The target was a protein containing a CMP/dCMP-type deaminase domain.

Target sequence: MADETIVLNQLDEARLARQLKWDRRFLEIAQKVADWSKDPSTKVGTIIIDRNNRLVSTGYNGFPQGVLDLPERYNDRNAKYSMIIHSELNAIIFAKRDLRGYTLYSYPLQPCDRCAGPIIQTGIKRCVAPPCPPDKDTRWQKSFQVAQTMFKEAGVRLDLIELSPKYLGGISA

The binder was a nanobody of 114 residues, numbered here sequentially rather than by an antibody scheme.

Starting sequence: QVQLVESGGGLVQAGGSLRLSCAASGSISSLYGMGWYRQAPGKQRELVAAIVYVSYIKYADSVKGRFTLSRDNAKNTVYLQMNSLKPEDTAVYYCNVIDEDKYWGQGTQVTVSS

Co-folded model of the target and the binder:
């Protein structure tokens, strides 16, 4: 009897290798988008990719268009929390199209619990991000655990991939 | 290019256990997918266990529940804990990256006697 599992595993390996290659490429783009954020402490970038590896949307965390980017607002925790739009939400809003079956890339952090709901409601089927650093605040870790639970229950795949230093700092001209 | 060196093979009776090690010459946290392969005499090399992303681990059906893959980034080492070994597990075992281009080391021989 031919082992159909062995043949499928070889095909799965090649597709996995290609997926990993593109996931690294798209996280690097999300990293570049994050650099556009004016938040002095936490710069987050998001991109959305269709089923054919085409870039559909970008977003970074920031105040809504037309709201002044005054430094004192970014330095005042309460003002910042009230005014800031997360990169994931900006990417979703700016897409202006159906996102069912698409993949969302977030850098340097996975979507938090507040963004997981909207992501699920768009029909996005996969999120990719770096893992949360182990020294992050317990509140951040709890938020990410809640988001992971929501994604698992809703059938949204979350893949965490650690970028090497050469990809994080070594994309040279 | 990360060099990967396998060790930990040996002769063991059926039902026994072995732990294979895959030592990397560079940081394995920068490797996005790694796997253990095996090749029995006269057969093609097959992937038996893979770890991709931070925690996504996949096993071939023939080893699921018996083999456990783990990673120690501080030691730049990936492990394959093989329990409940069967004569059918006899092979040369290799570790490698999950990549389009691969370079194979010498591997480590595992022999399971009945």
């Amino acid at each position: 009897m031919a082992d159909e599992t062995i043949v499928l595993n070889q095909l799965d390996e090649a597709r996995l290798a290609r997926q990993l290659k593109w996931d690294r490429r798209f996280l690097e783009i999300a990293q570049k988008v994050a650099d556009w954020s004016k938040d002095p402490s936490t710069k987050v970038g998001t991109i959305i990719i269709d089923r054919n590896n085409r870039l559909v949307s970008t977003g970074y965390n920031g105040f809504p268009q037309g709201v002044l980017d005054l430094p004192e607002r970014y330095n005042d925790r309460n003002a910042k929390y009230s005014m800031i739009i997360h990169s994931e939400l900006n990417a979703i809003i700016f897409a202006k199209r159906d996102l069912r079956g698409y993949t969302l890339y977030s850098y340097p952090l996975q979507p938090c619990d507040r963004c997981a709901g909207p992501i699920i409601q768009t029909g996005i089927k996969r999120c990719v991000a770096p893992p949360c650093p182990p020294d992050k605040d317990t509140r951040w870790q709890k938020s990410f655990q809640v988001a992971q639970t929501m994604f698992k229950e809703a059938g949204v795949r979350l893949d965490l991939i650690e970028l090497s230093p050469k990809y994080l700092g070594g994309i040279s001209a | 290019q990360v060099q990967l060196v396998e060790s930990g093979g040996g002769l063991v009776q059926a039902g026994g256990s072995l732990r294979l090690s895959c030592a990397a010459s560079g940081s394995i946290s920068s490797l996005y997918g790694m796997g253990w392969y095996r090749q029995a005499p006269g057969k093609q090399r097959e992937l038996v266990a893979a770890i991709v992303y931070v925690s996504y681990i996949k096993y071939a059906d023939s080893v699921k529940g018996r083999f456990t893959l783990s990673r120690d980034n501080a030691k730049n080492t990936v492990y394959l804990q093989m329990n409940s070994l069967k004569p059918e597990d006899t092979a040369v075992y290799y570790c490698n990256v999950i990549d389009e281009d691969k370079y194979w080391g010498q591997g480590t021989q595992v022999t399971v006697s009945s």

The site on the target joined a helix, from E13 to R24, with a neighbouring strand, from R157 to I161. Charged side chains surrounded its hydrophobic L16, A17, L20 and I161. All structures and binding effects below were computed and would need confirming by experiment. Each round edited the best design so far, called the template.

## Round 1: Y32->F/V54->Y

Binder Y32 in CDR1 lay against target R24, I161, L163 and Y167, while V54 in CDR2 touched P131 and paired backbones with L160. Following the edits, the predicted complex was about equally stable, and the template stayed. F32 touched only I161 and E162, while Y54 kept valine's contacts, plausibly because backbone pairing can tolerate different side chains.

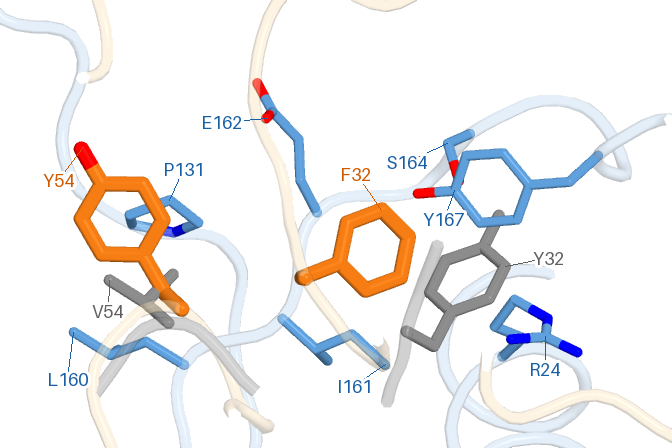
Y32->F/V54->Y, with old side chains gray, new ones orange, and target residues including R24, P131 and I161 blue. Here and below, any dashes link polar atoms that lie close in one sampled model; the text counts only contacts that most of the models share.

## Round 2: Y53->T

Binder Y53 in CDR2 hydrogen-bonded to target Q19, D23 and R126 and rested against L20, D159 and I161. With threonine, modelled binding moved sharply downward from the template's. No reliable pose emerged, but threonine was probably too short to span helix and strand.

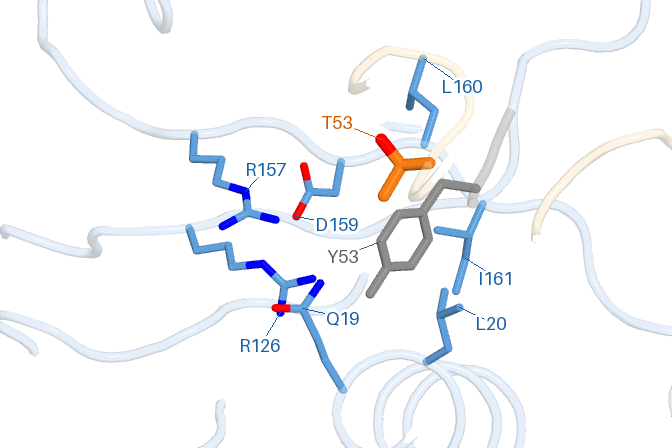
Y53->T with target Q19, L20, R126 and D159.

## Round 3: Y32->T/Y56->Q

Binder Y32, against target R24, I161, L163 and Y167, was changed along with CDR2's Y56, which had no steady partner. The predicted outcome was an improvement, and this became the template. T32 kept I161 and hydrogen-bonded to E162 and, through backbone, R24. Binder Q56 bonded to target D159, and binder S30 to E162. These polar links probably helped, though neither edit was tested alone.

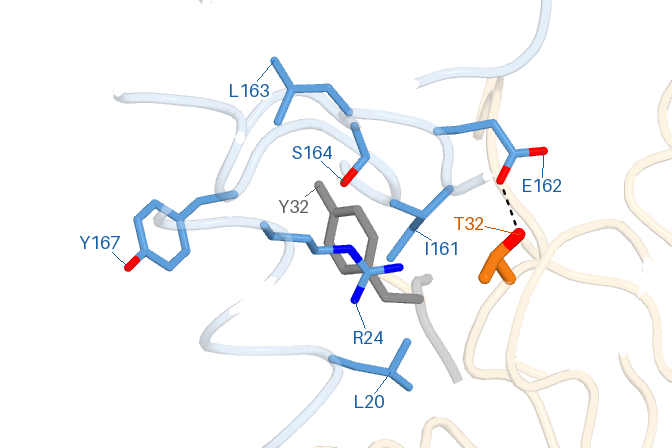
Y32->T with target R24, I161 and E162.

## Round 4: V52->A/Y53->R

In CDR2, V52 touched target L16, and Y53 bridged the helix and strand. Adding these edits was expected to make binding far weaker, so they were dropped. The variant could not be placed confidently. Losing tyrosine was the likelier cause, given round 2.

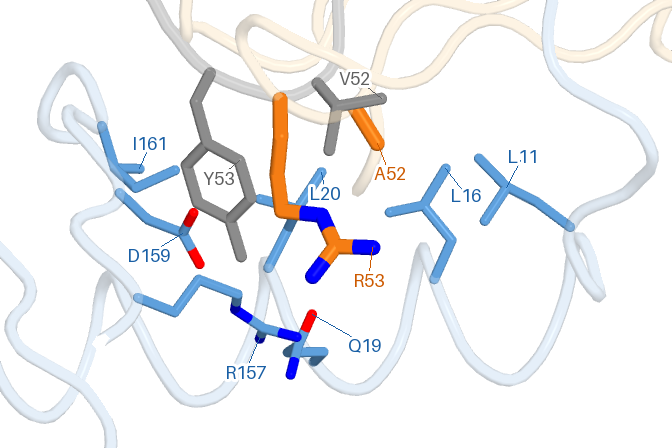
V52->A/Y53->R with target L16, Q19, L20 and D159.

## Round 5: I98->N

Binder I98 in CDR3 covered target L16, A17 and L20. With asparagine there, recognition was predicted to deteriorate greatly, and the template stood. No dependable structure resulted, but a polar amide presumably suited this hydrophobic face of the helix poorly.

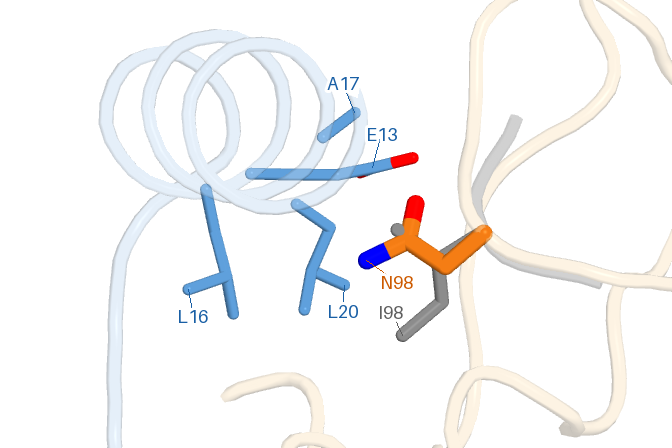
I98->N with target L16, A17 and L20.

## Round 6: Y53->R/Y59->W

Binder Y53 held target Q19, D23 and R126, whereas Y59, also in CDR2, only grazed L11. The variant was predicted to bind far less tightly than the template and was discarded. Its pose was uncertain. Arginine probably could not reproduce the ring's fit and may have been repelled by target R126.

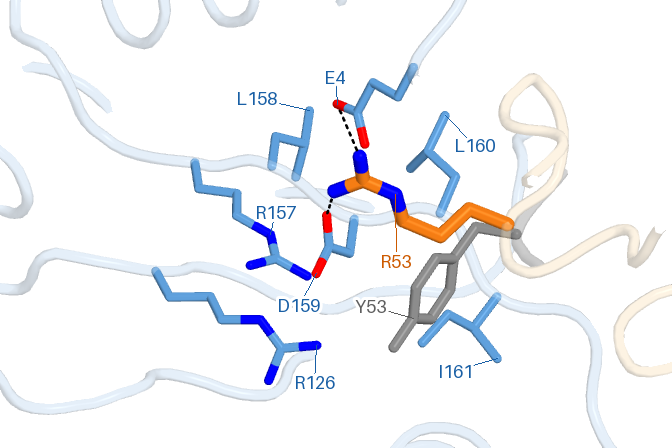
Y53->R with target R126, D159 and I161.

## Round 7: Y53->K/V54->Y

These edits replaced the binder's bridging Y53 and its neighbour V54, which touched target P131 and L160. The computed complex was much less stable, leaving the template unchanged. New contacts could not be assigned. Since Y54 had been tolerated in round 1, suspicion fell on the lysine.

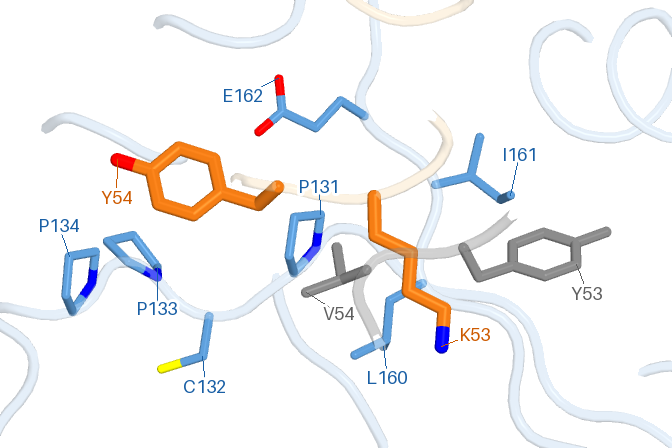
Y53->K/V54->Y with target P131, L160 and I161.

## Round 8: G26->H/V52->T/I98->L

Binder G26 in CDR1 had no lasting contact, V52 touched target L16, and I98 covered L16, A17 and L20. Modelled binding fell far below the template's, with no trustworthy pose. Threonine's polarity or leucine's different branching may have disturbed the fit against the helix, but the three effects could not be separated.

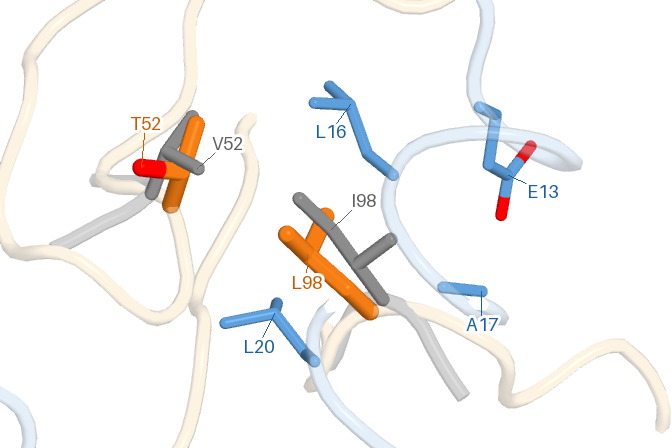
V52->T/I98->L laid onto the template's pose, with target L16, A17 and L20.

## Round 9: I28->V/T32->K/G33->Q

In CDR1, I28 lacked a steady partner, T32 engaged target R24, I161 and E162, and G33 brushed L20. The predicted outcome was a steep decline, and the edits were dropped. No clear pose remained. Lysine near target R24, or added bulk in place of glycine, could have been responsible.

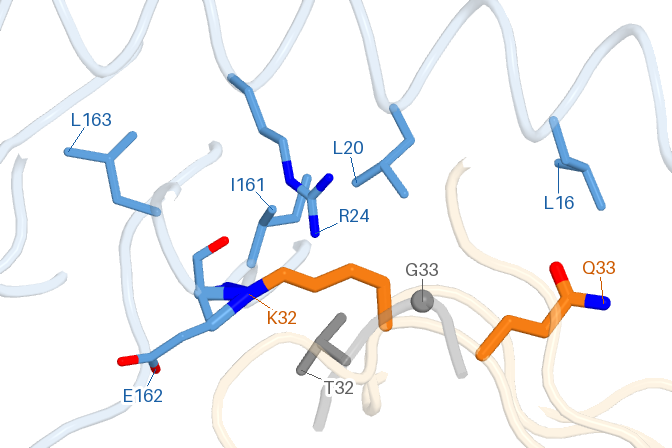
T32->K/G33->Q with target L20, R24 and E162.

## Round 10: S27->E/I98->R

Binder S27 in CDR1 scarcely reached target G169, while I98 sat on L16, A17 and L20. Adding the pair was expected to weaken binding greatly, so the template stayed. The geometry was unresolved, but burying a charge on that hydrophobic patch was a likely cost, consistent with round 5.

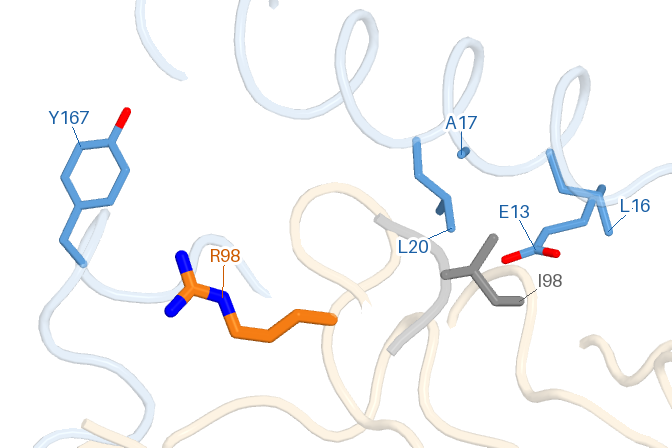
I98->R laid onto the template's pose, with target L16, A17 and L20.

## Round 11: S30->H/V54->E

Binder S30 in CDR1 hydrogen-bonded to target E162, and V54 touched P131 and L160. Recognition was predicted to deteriorate, and neither edit was kept. H30 touched P131 and E162 without the hydrogen bond. E54 kept the backbone pairing but left P131, and binder Y53 lost contact with L160. Glutamate may have been ill suited to these nonpolar neighbours.

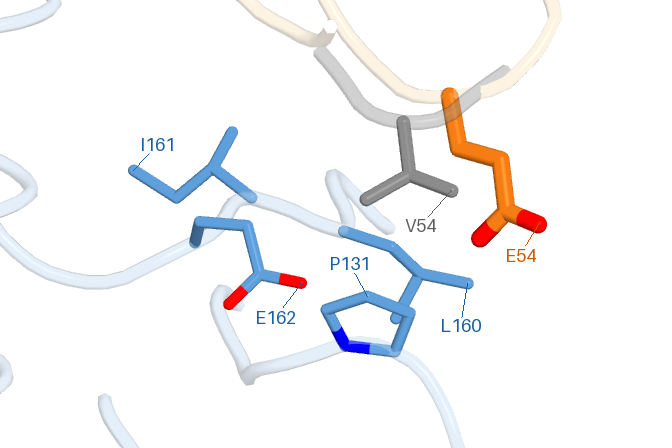
V54->E with target P131, L160 and E162.

## Round 12: S55->N/D99->E

Binder S55 in CDR2 made no steady contact, and D99 in CDR3 only skimmed target A17. The variant was predicted to bind more tightly than the template and replaced it. N55 still had no regular partner, but E99 formed a salt bridge with target R24. Glutamate's extra reach may have helped, although the pose also shifted and neither edit was isolated.

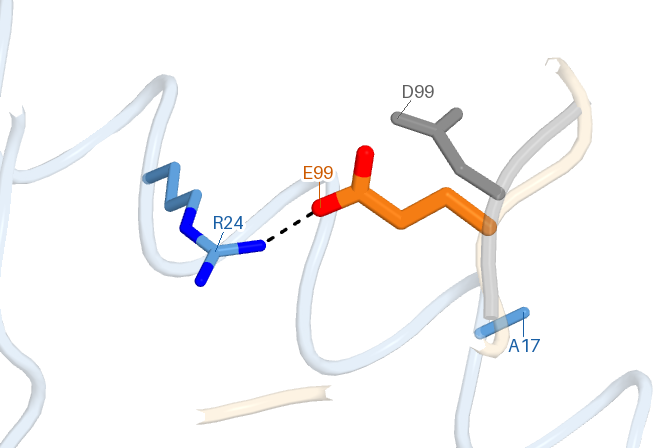
D99->E with target A17 and R24.

## Round 13: S29->R/S30->M/K58->E

In CDR1, S29 touched target P165 and S30 bonded to E162, while K58 in CDR2 lay against L16. Following the edits, the modelled complex was more stable, and all three were carried forward. R29 made only glancing contacts, M30 settled on target P131, and E58 formed a salt bridge with R15. The new packing and charge pairing plausibly outweighed the loss of binder E99's bridge to R24.

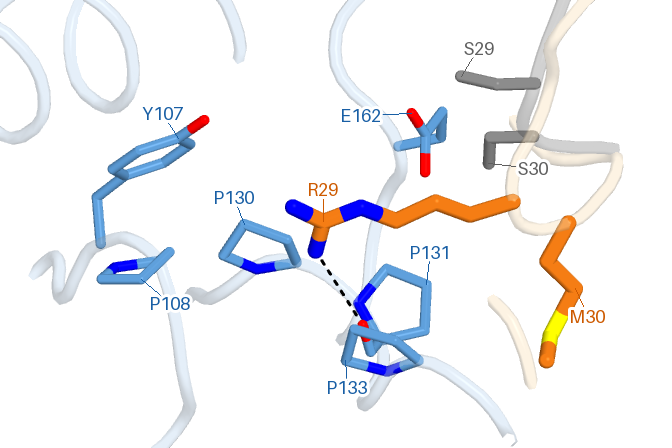
S29->R/S30->M, with the old binder laid onto the new pose, near target P131, P133 and E162.

## Round 14: M30->S

Binder M30, resting on target P131, was returned to serine. Computed binding moved downward, so methionine stayed. S30 regained its bond to target E162 and binder E99 its bridge to R24, but binder V52 lost L20 and I98 lost A17. This single edit suggested that the packing associated with methionine was worth more than the recovered polar links.

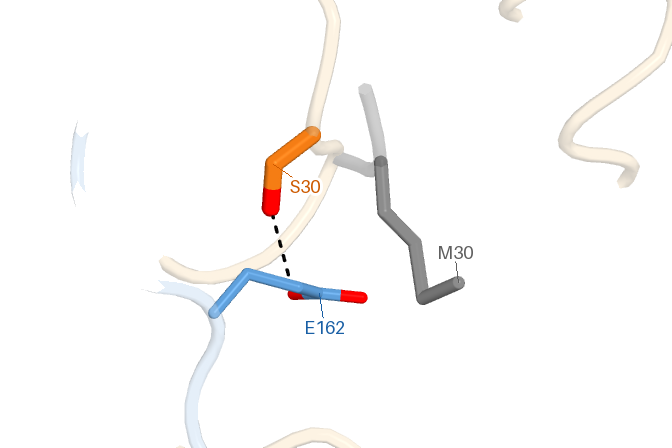
M30->S, with the old binder laid onto the new pose, near target E162.

## Round 15: Y53->L/Y59->L

Leucine replaced both binder Y53, bonded to target Q19, D23 and R126, and Y59, at the fringe of L11. The predicted outcome was a large decline, and the template stood. L53 still touched D159 and I161 but lost the hydrogen bonds and contact with L20 and L160, while L59 remained peripheral. Hydrophobicity alone apparently could not replace tyrosine's ring and hydroxyl.

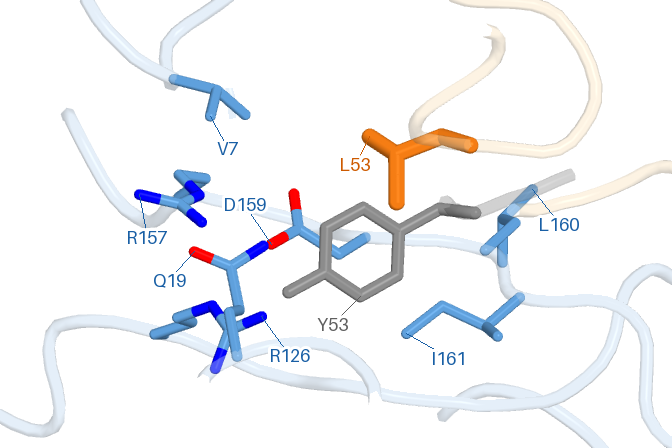
Y53->L with target Q19, R126, D159 and I161.

## Round 16: V52->P

Binder V52 now lay against target L16 and L20. Introducing proline was expected to make binding tighter, and this became the template. P52 kept both contacts. In the shifted pose, binder N55 hydrogen-bonded to the backbone of target L158 and L160, and V54 reached E162, although binder T32 and Q56 each lost a hydrogen bond. Proline may have held CDR2 in a shape that matched the strand.

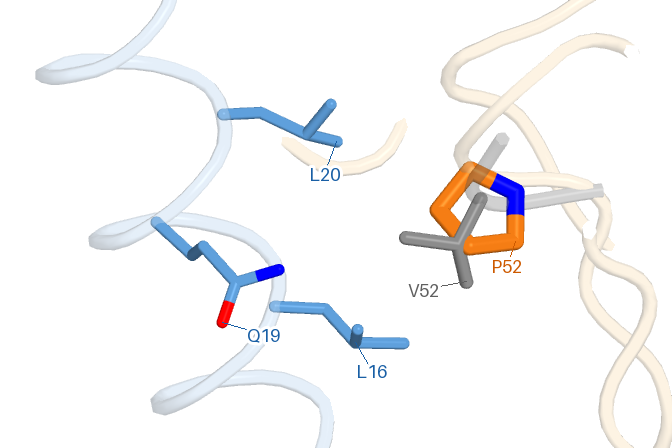
V52->P with target L16, Q19 and L20.

## Round 17: E58->S

Binder E58 touched target L11 and paired with R15. With serine, recognition was predicted to deteriorate, so glutamate stayed. S58 bonded to the backbone of target I6 and touched L8, which apparently did not make up for the salt bridge.

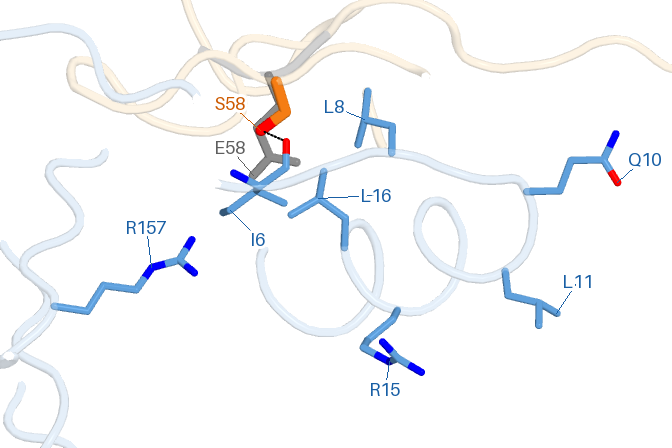
E58->S with target I6, L8, L11 and R15.

## The resulting design

The best design came from round 16 and carried S29->R/S30->M/Y32->T/V52->P/S55->N/Y56->Q/K58->E/D99->E. It was predicted to bind far better than the start, with a confidently modelled interface.

Final sequence: QVQLVESGGGLVQAGGSLRLSCAASGSIRMLTGMGWYRQAPGKQRELVAAIPYVNQIEYADSVKGRFTLSRDNAKNTVYLQMNSLKPEDTAVYYCNVIEEDKYWGQGTQVTVSS

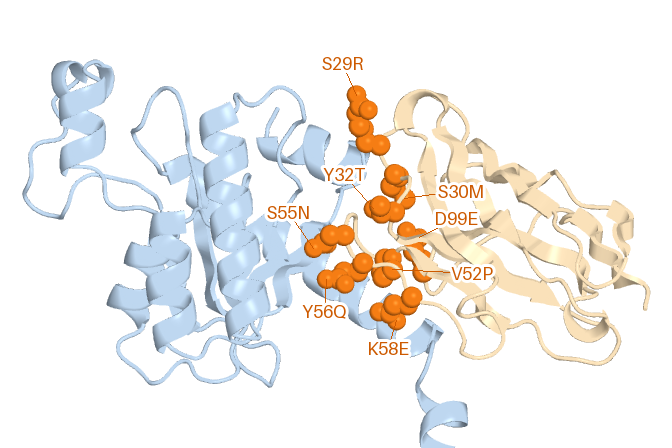
The final complex, with the target pale blue, the binder pale orange and side chains that differ from the start as orange spheres.

## What the target wanted

The predictions favored two anchors on the binder: tyrosine at 53, joining the target's helix and strand, and isoleucine at 98, covering L16, A17 and L20. Every variant that replaced either fared far worse. They also favored proline at 52, methionine at 30, and glutamate at 58 facing target R15. Along the strand, the preferred designs had an uncharged residue at 54 pairing backbones with target L160, and hydrogen-bonding residues at 55 and 56, though these were never tested singly.

Around this core, binder Y37 and K102 engaged target E13, binder E100 paired with K21, and binder R71 with E162, but none of these was edited. The predictions argued against short, aliphatic or positive side chains at 53, polar ones at 98, and serine at 30 or 58. Less certainly, they also discouraged an acid at 54 and the combination of lysine at 32 with added bulk at 33.